Mutations in a nanobody directed at a clostridial DUF5659 protein

The target is a DUF5659 domain-containing protein from Clostridia.

Target sequence: MREYRTKSINIATVLLTQGVKLKRVEGDREKYFVFEDTEDRPKIIQDFINKELKVNINDFLNNQKNLKNLIFS

Starting nanobody, numbered sequentially along the chain: EVQLAESGGGLVEPGGSLRLSCAASGRTSGIQLYGWGRQAPGKQRELVATISDSGSTNYVDSVKGRFTISRDNAKNTVYLQMNSLKPEDTAVYYCNALYRTTPGRFKISWGQGTQVTVSS

Folding the sequences together gives this model.
């Protein structure tokens, strides 16, 4: 099974919002989010970087708040 | 919503063992990731171990080889087996779950915590 690791909270939130599965959180001080990789993941990231990705803003903001709560108290 | 209830904490001598349990109820079919965090007096809560719905695990370095996270899907329960306990493991231990509420939306729930004290 392929995996994709990122320490970017924004990228991790985008992937979570798009339905990519979060498998684990690694690291002590610096956290890495490890996702189950999919064939769609490169395009999702490319669209995000190119400012072309459309997401539900409320879902994104909610997911980022909850993801931060997981890794920070 | 998912509700989480921890149990199994207590007082134990250094070198001892404890097994924490966390029973999940509510929207348990949507849980993607379980975890255990801990908070020592005067410190921030730190994530200690995680386990995914597919069984992928992770541990922080300070507990590797001593702690084991596991789950029982039939009982919607996650466990933390803590061996070779040290005074620095003294903390309130909290169970957490990351779960889907609707397509594209997730929440994190934390339990109320269970005290673990490692002392002579």
């Amino acid at each position: 099974m392929r995996e994709y690791r990122t320490k970017s909270i924004n990228i991790a939130t985008v992937l979570l919002t798009q339905g990519v599965k979060l498998k684990r959180v690694e690291g002590d001080r610096e956290k890495y989010f490890v996702f189950e990789d999919t064939e769609d993941r490169p395009k999702i990231i490319q669209d995000f970087i190119n400012k072309e990705l459309k997401v539900n803003i409320n879902d994104f903001l909610n997911n980022q708040k909850n993801l931060k709560n997981l890794i920070f108290s | 919503e998912v509700q989480l209830a921890e149990s199994g904490g207590g007082l134990v001598e250094p070198g001892g063992s404890l097994r924490l349990s966390c029973a999940a109820s509510g929207r348990t079919s949507g849980i993607q990731l379980y975890g255990w965090g801990r908070q020592a007096p005067g410190k921030q809560r730190e994530l200690v171990a995680t386990i995914s719905d597919s069984g992928s695990t992770n541990y922080v370095d300070s507990v590797k080889g001593r702690f084991t996270i596991s789950r029982d899907n039939a009982k919607n329960t996650v466990y933390l087996q803590m061996n070779s306990l040290k005074p620095e493991d003294t903390a309130v231990y909290y169970c957490n779950a990351l779960y889907r509420t609707t397509p594209g939306r997730f929440k994190i729930s934390w339990g109320q915590g269970t005290q673990v004290t490692v002392s002579s």

All structures and binding outcomes here are in silico predictions from a model of the interface, not measurements.

1. I108L, in CDR3, is predicted to be tolerated, and the starting nanobody remains the incumbent, the best design so far and the parent of the next mutant. Leucine covers the same target residues as isoleucine, N66, N69 and L70, although a backbone hydrogen bond to N66 disappears. This helical patch appears to accept either aliphatic shape.

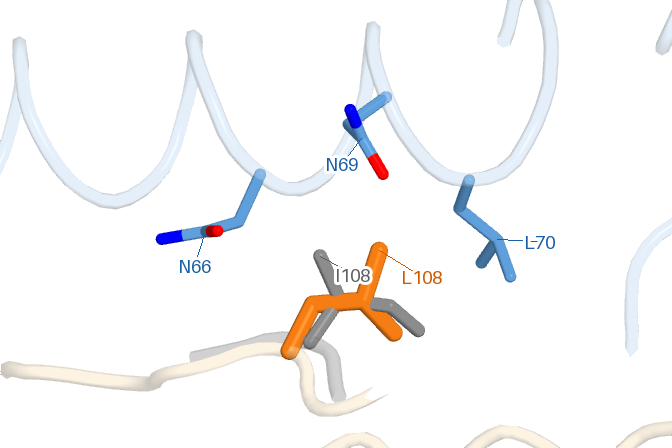
I108L beside target N66, N69 and L70, with the old side chain gray, the new one orange and target residues blue. The close-ups each come from a single predicted structure, whose polar contacts are dashed; a bond that most other predictions lack is treated as absent in the text.

2. L98K makes predicted binding much weaker and is discarded. The CDR3 leucine only grazes target L22, yet with lysine the nanobody can no longer be placed reliably. A likely reason is the cost of bringing a charge into hydrophobic surroundings.

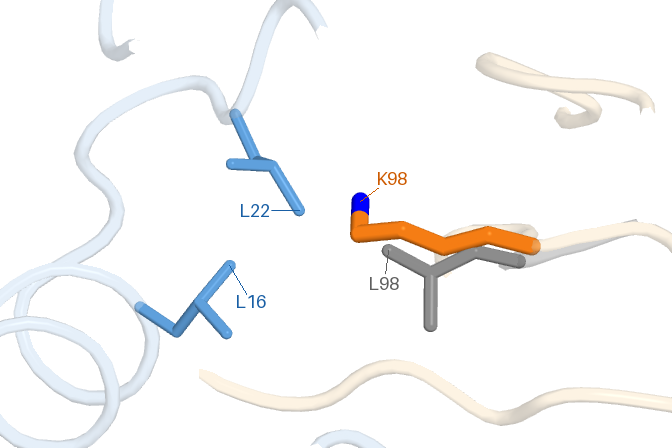
L98K with target L16 and L22.

3. The L33I mutant is predicted to bind worse, so the incumbent stands. Leucine at this CDR1 position lightly brushes target L22, K23, R24 and L70, whereas isoleucine settles against L22. Branching nearer the backbone may fit less well, but the contacts do not explain the decline.

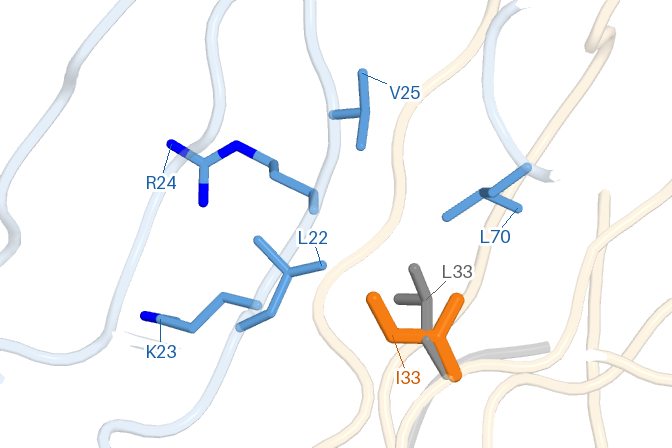
L33I with target L22 to V25 and L70.

4. With S56D/G104S the modelled interaction gets stronger, and this mutant becomes the incumbent. In CDR2, S56 lies against target K23 and hydrogen-bonds to R24; aspartate forms salt bridges with both, despite the like charge of target E3 nearby. In CDR3, S104 keeps glycine's backbone bond to target N63 and adds a hydrogen bond to D59. Binder R100 also engages target L16 and G19, while binder Q32 releases target K21 and L22. Both mutations add complementary polar chemistry, and their contributions cannot be separated.

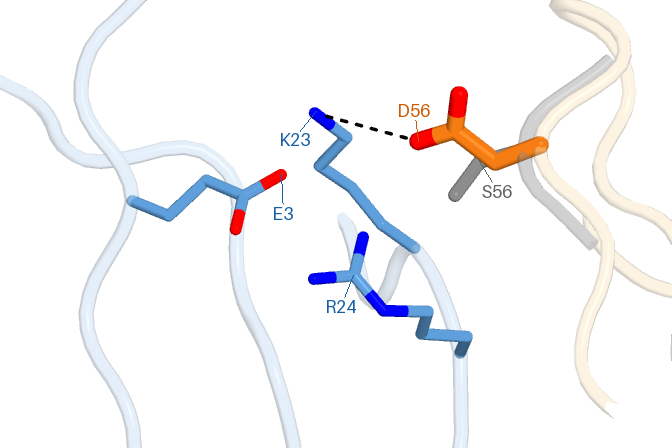
S56D with target E3, K23 and R24.

5. R100S/I108M is predicted to be damaging and is not kept. Binder R100, in CDR3, hydrogen-bonds to the target backbone at L16 and V20 and rests on G19, whereas the short serine finds no lasting partner. Methionine reproduces isoleucine's contacts with target N66 and L70. Losing arginine's reach is a plausible cause, though neither mutation is tested alone.

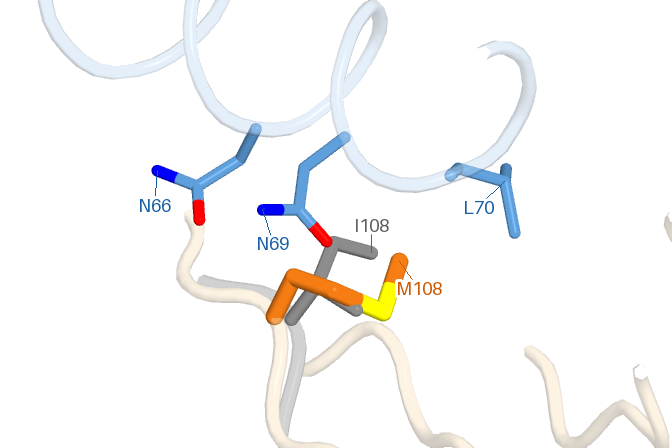
I108M with target N66, N69 and L70.

6. For T57A/R100Y/R105T, predicted binding is weaker, and the incumbent stays. Position 57 in CDR2 remains marginal to target R24. Tyrosine keeps the bond to the target's L16 backbone but not to V20. In CDR3, T105 still meets target D59 but gives up arginine's salt bridge there and its contact with N62. Binder F106 and I108 also lose backbone bonds to target N62 and N66, respectively, so the cost has several possible sources.

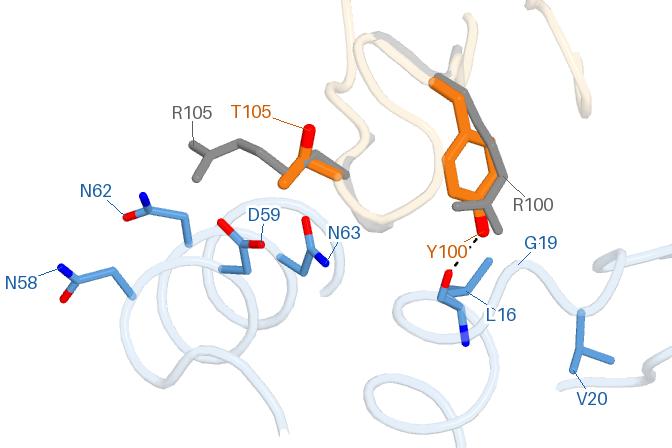
R100Y/R105T with target residues including L16, G19, D59 and N62.

7. T50Y/N96V/R105H is predicted to be severely damaging and is rejected. In the incumbent, T50 of CDR2 skims target R24 and V25, N96 of CDR3 skims target L70, and R105 pairs with target D59. The mutant yields no dependable binding geometry. Crowding by the much larger tyrosine is conceivable, but there are no new contacts from which to judge.

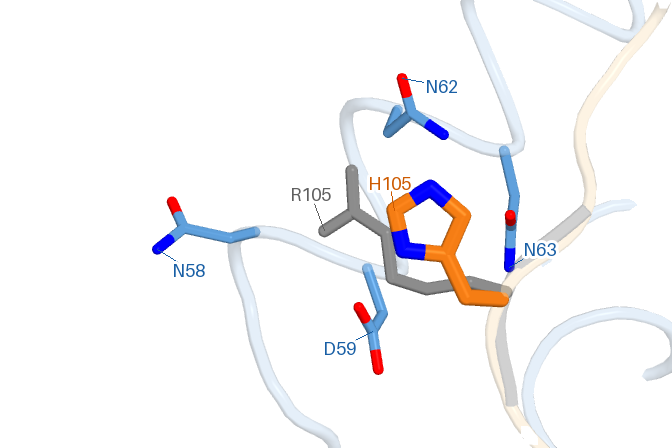
R105H with target N58, D59, N62 and N63.

8. S52A leaves predicted binding about the same, and the incumbent keeps its serine. That CDR2 residue rests against target K23, which alanine contacts only faintly. The hydroxyl therefore seems to contribute little.

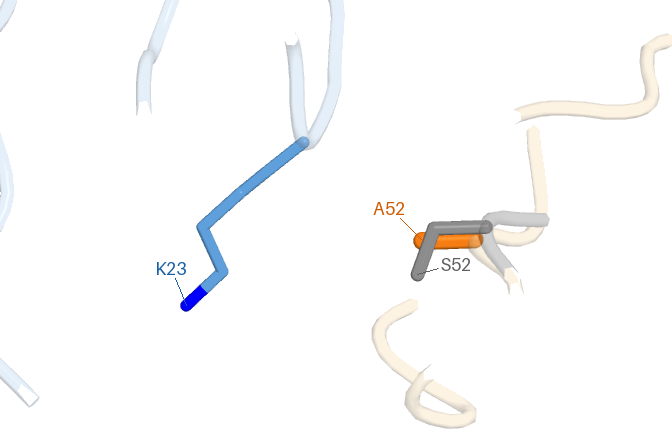
S52A with target K23.

9. With L33Y the modelled interaction gets much weaker, so leucine stays. Tyrosine presses against target R24 and L70, replacing light contacts with L22, K23 and R24. Meanwhile binder D56 loses its salt bridge to target R24, and binder I108 its backbone bond to target N66. Taken with L33I, this suggests a space suited to leucine's shape, where a bulky ring disturbs the fit.

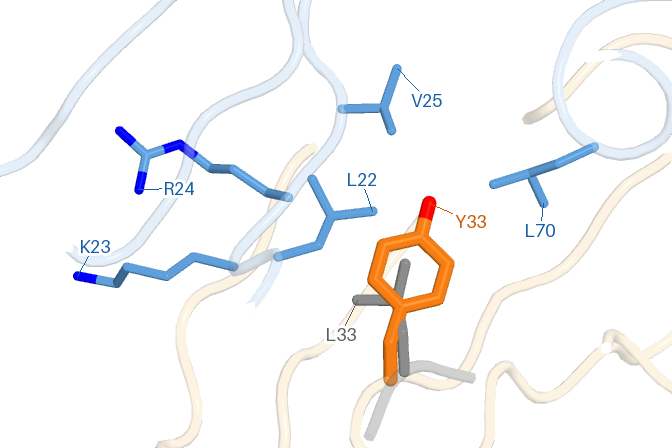
L33Y with target L22 to V25 and L70.

10. L98M/R105I/F106W is predicted to be tolerated, without displacing the incumbent. M98 stays hydrophobic and reaches target L70, while I105 touches target D59 without the salt bridge. At 106 in CDR3, tryptophan preserves the backbone bonds to target N62 and N63 and the packing against L16, N66 and L67, and extends to L22. Added nonpolar contact may offset the lost charge pairs, which include binder D56 with target K23.

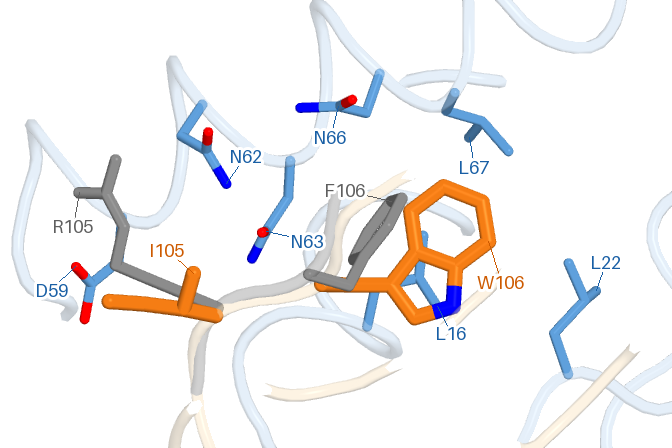
R105I/F106W with target residues including L16, L22, D59 and N62.

11. The T57N/N96Q/F106W mutant is predicted to bind worse and is set aside. N57 remains peripheral to target R24, the longer Q96 hydrogen-bonds to the backbone of target L70, and W106 bonds to that of target L16. However, binder R100 loses its own bond to L16, and the ring at 106 no longer lies against target N66 and L67. New hydrogen bonds can thus accompany a net loss, although no single mutation can be blamed.

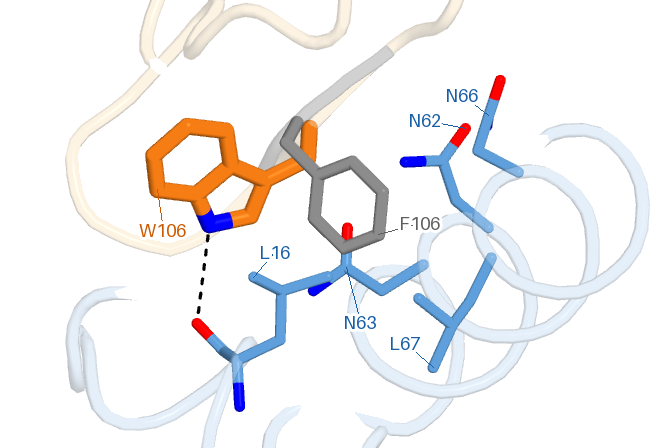
F106W with target L16, N62, N63, N66 and L67.

12. T101V has no appreciable effect on predicted binding and is not carried forward. Neither threonine nor the similarly shaped valine makes persistent contact with the target, which probably explains the indifference of this CDR3 position.

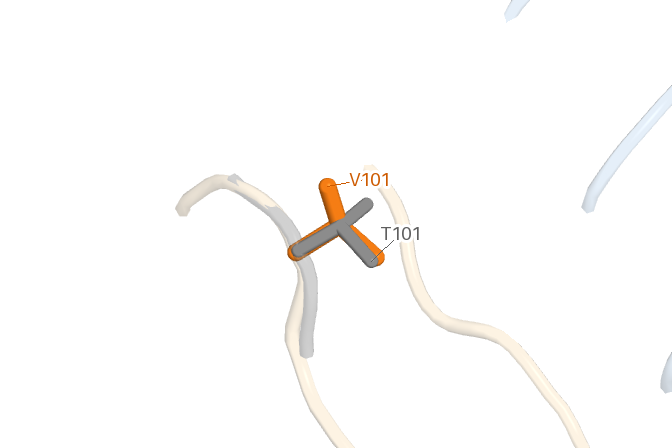
T101V, with no target residue near enough to draw.

13. N58G is predicted to be advantageous and gives the new incumbent. The CDR2 asparagine lies against target R24 and E26 and hydrogen-bonds to the V25 backbone; glycine scarcely reaches any of them. Instead, binder T50 takes up the bond to V25 and packs against it, and binder L33 closes on target L22. Removing the side chain may let the nanobody sit more snugly along this target strand.

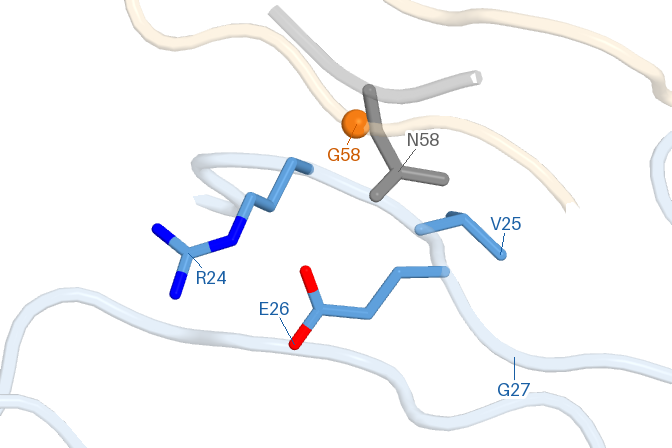
Binder N58G with target R24, V25, E26 and G27.

14. With S104F/R105L/F106S the modelled interaction is essentially unchanged, and the incumbent is retained. The hydrogen bond and salt bridge to target D59 vanish, as does the aromatic packing of binder F106 around target L16 and L67. The new F104 lies against target T17 and Q18, while positions 104 and 106 keep their backbone bonds to target N63. The loop may rely substantially on its backbone, with the new ring compensating for the old.

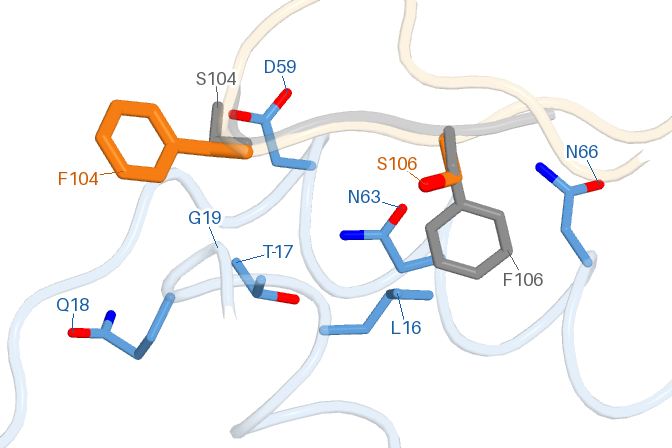
S104F/F106S with target residues including L16, T17, Q18 and N63.

15. T50L/D56N/R100H makes predicted binding far weaker and is dropped. L50 contacts target R24, V25 and L70 but has no hydroxyl to bond with the V25 backbone. Neutral N56 trades the salt bridge with target K23 for a hydrogen bond to R24, and H100 loses arginine's hold on target L16, G19 and V20. These polar losses probably outweigh the added packing, though their shares are unknown.

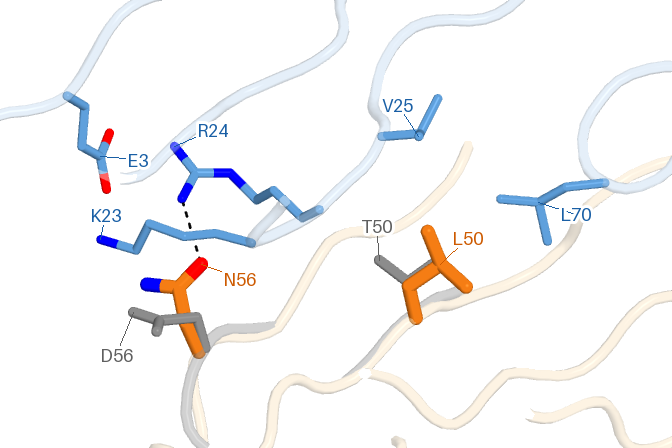
T50L/D56N with target E3, K23, R24, V25 and L70.

16. R100Y alone is predicted to be tolerated, leaving the incumbent in place. Tyrosine keeps the hydrogen bond to the backbone of target L16 and leans on that residue, while the contacts with G19 and V20 lapse. Positive charge seems unnecessary here. This hints that mutant 6 suffers from its other mutations, although its parent differs.

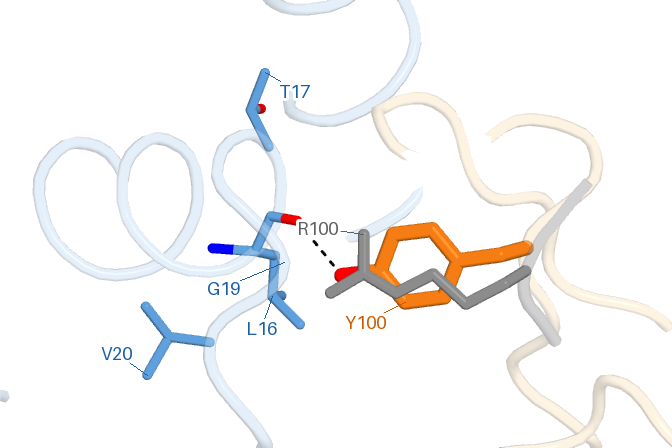
R100Y with target L16, T17, G19 and V20.

17. G30A/K107G/I108L is predicted to bind better and becomes the incumbent. Position 30 in CDR1 has no stable target contact before or after, and 107 in CDR3 remains at the fringe of target N66. L108 adds packing against target N69 but loses the backbone bond to N66. In the framework, L47 gains target I71 and D61 gains target G27, while CDR3's R100 loses its bond to target L16. Since I108L alone is neutral in the starting design, the gain may involve the other mutations or the changed background.

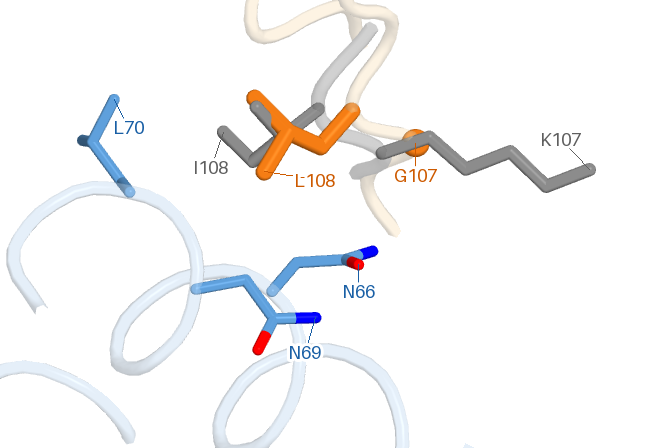
K107G/I108L with target N66, N69 and L70.

The best design overall carries G30A/S56D/N58G/G104S/K107G/I108L. Its interface is modelled with confidence, and its predicted binding is far stronger than that of the starting nanobody.

Final sequence: EVQLAESGGGLVEPGGSLRLSCAASGRTSAIQLYGWGRQAPGKQRELVATISDSGDTGYVDSVKGRFTISRDNAKNTVYLQMNSLKPEDTAVYYCNALYRTTPSRFGLSWGQGTQVTVSS

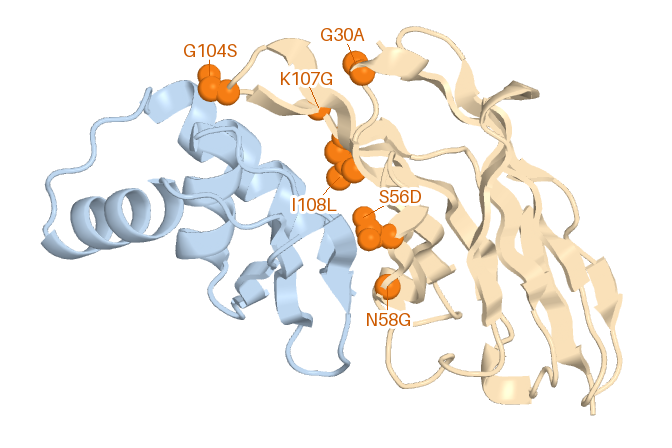
The final complex, with the target pale blue, the binder pale orange and side chains that differ from the start as orange spheres.

Along the target's K21 to G27 stretch, the predictions favor acidic partners for the lysines and a close approach to the backbone. Binder D53 and D56 pair with target K21 and K23, and glycine at binder position 58 appears to let the T50 hydroxyl reach target V25. Leucine is preferred at binder position 33.

On the helical face, the predictions favor a CDR3 whose backbone at 104 and 106 bonds to target N63. The best design supplements this with S104 and R105 against target D59, F106 against target L16, and an aliphatic residue at 108 that joins framework L47 and W110 around target L70. Side chains at 104 to 106 can change in some combinations, and S52A, R100Y and T101V are each tolerated.

The predictions argue against lysine at binder position 98 and isoleucine or tyrosine at 33, even though the starting leucines make only slight contact. Bulky residues at 50 and replacements of N96 also look best avoided, although that evidence comes only from combined mutations.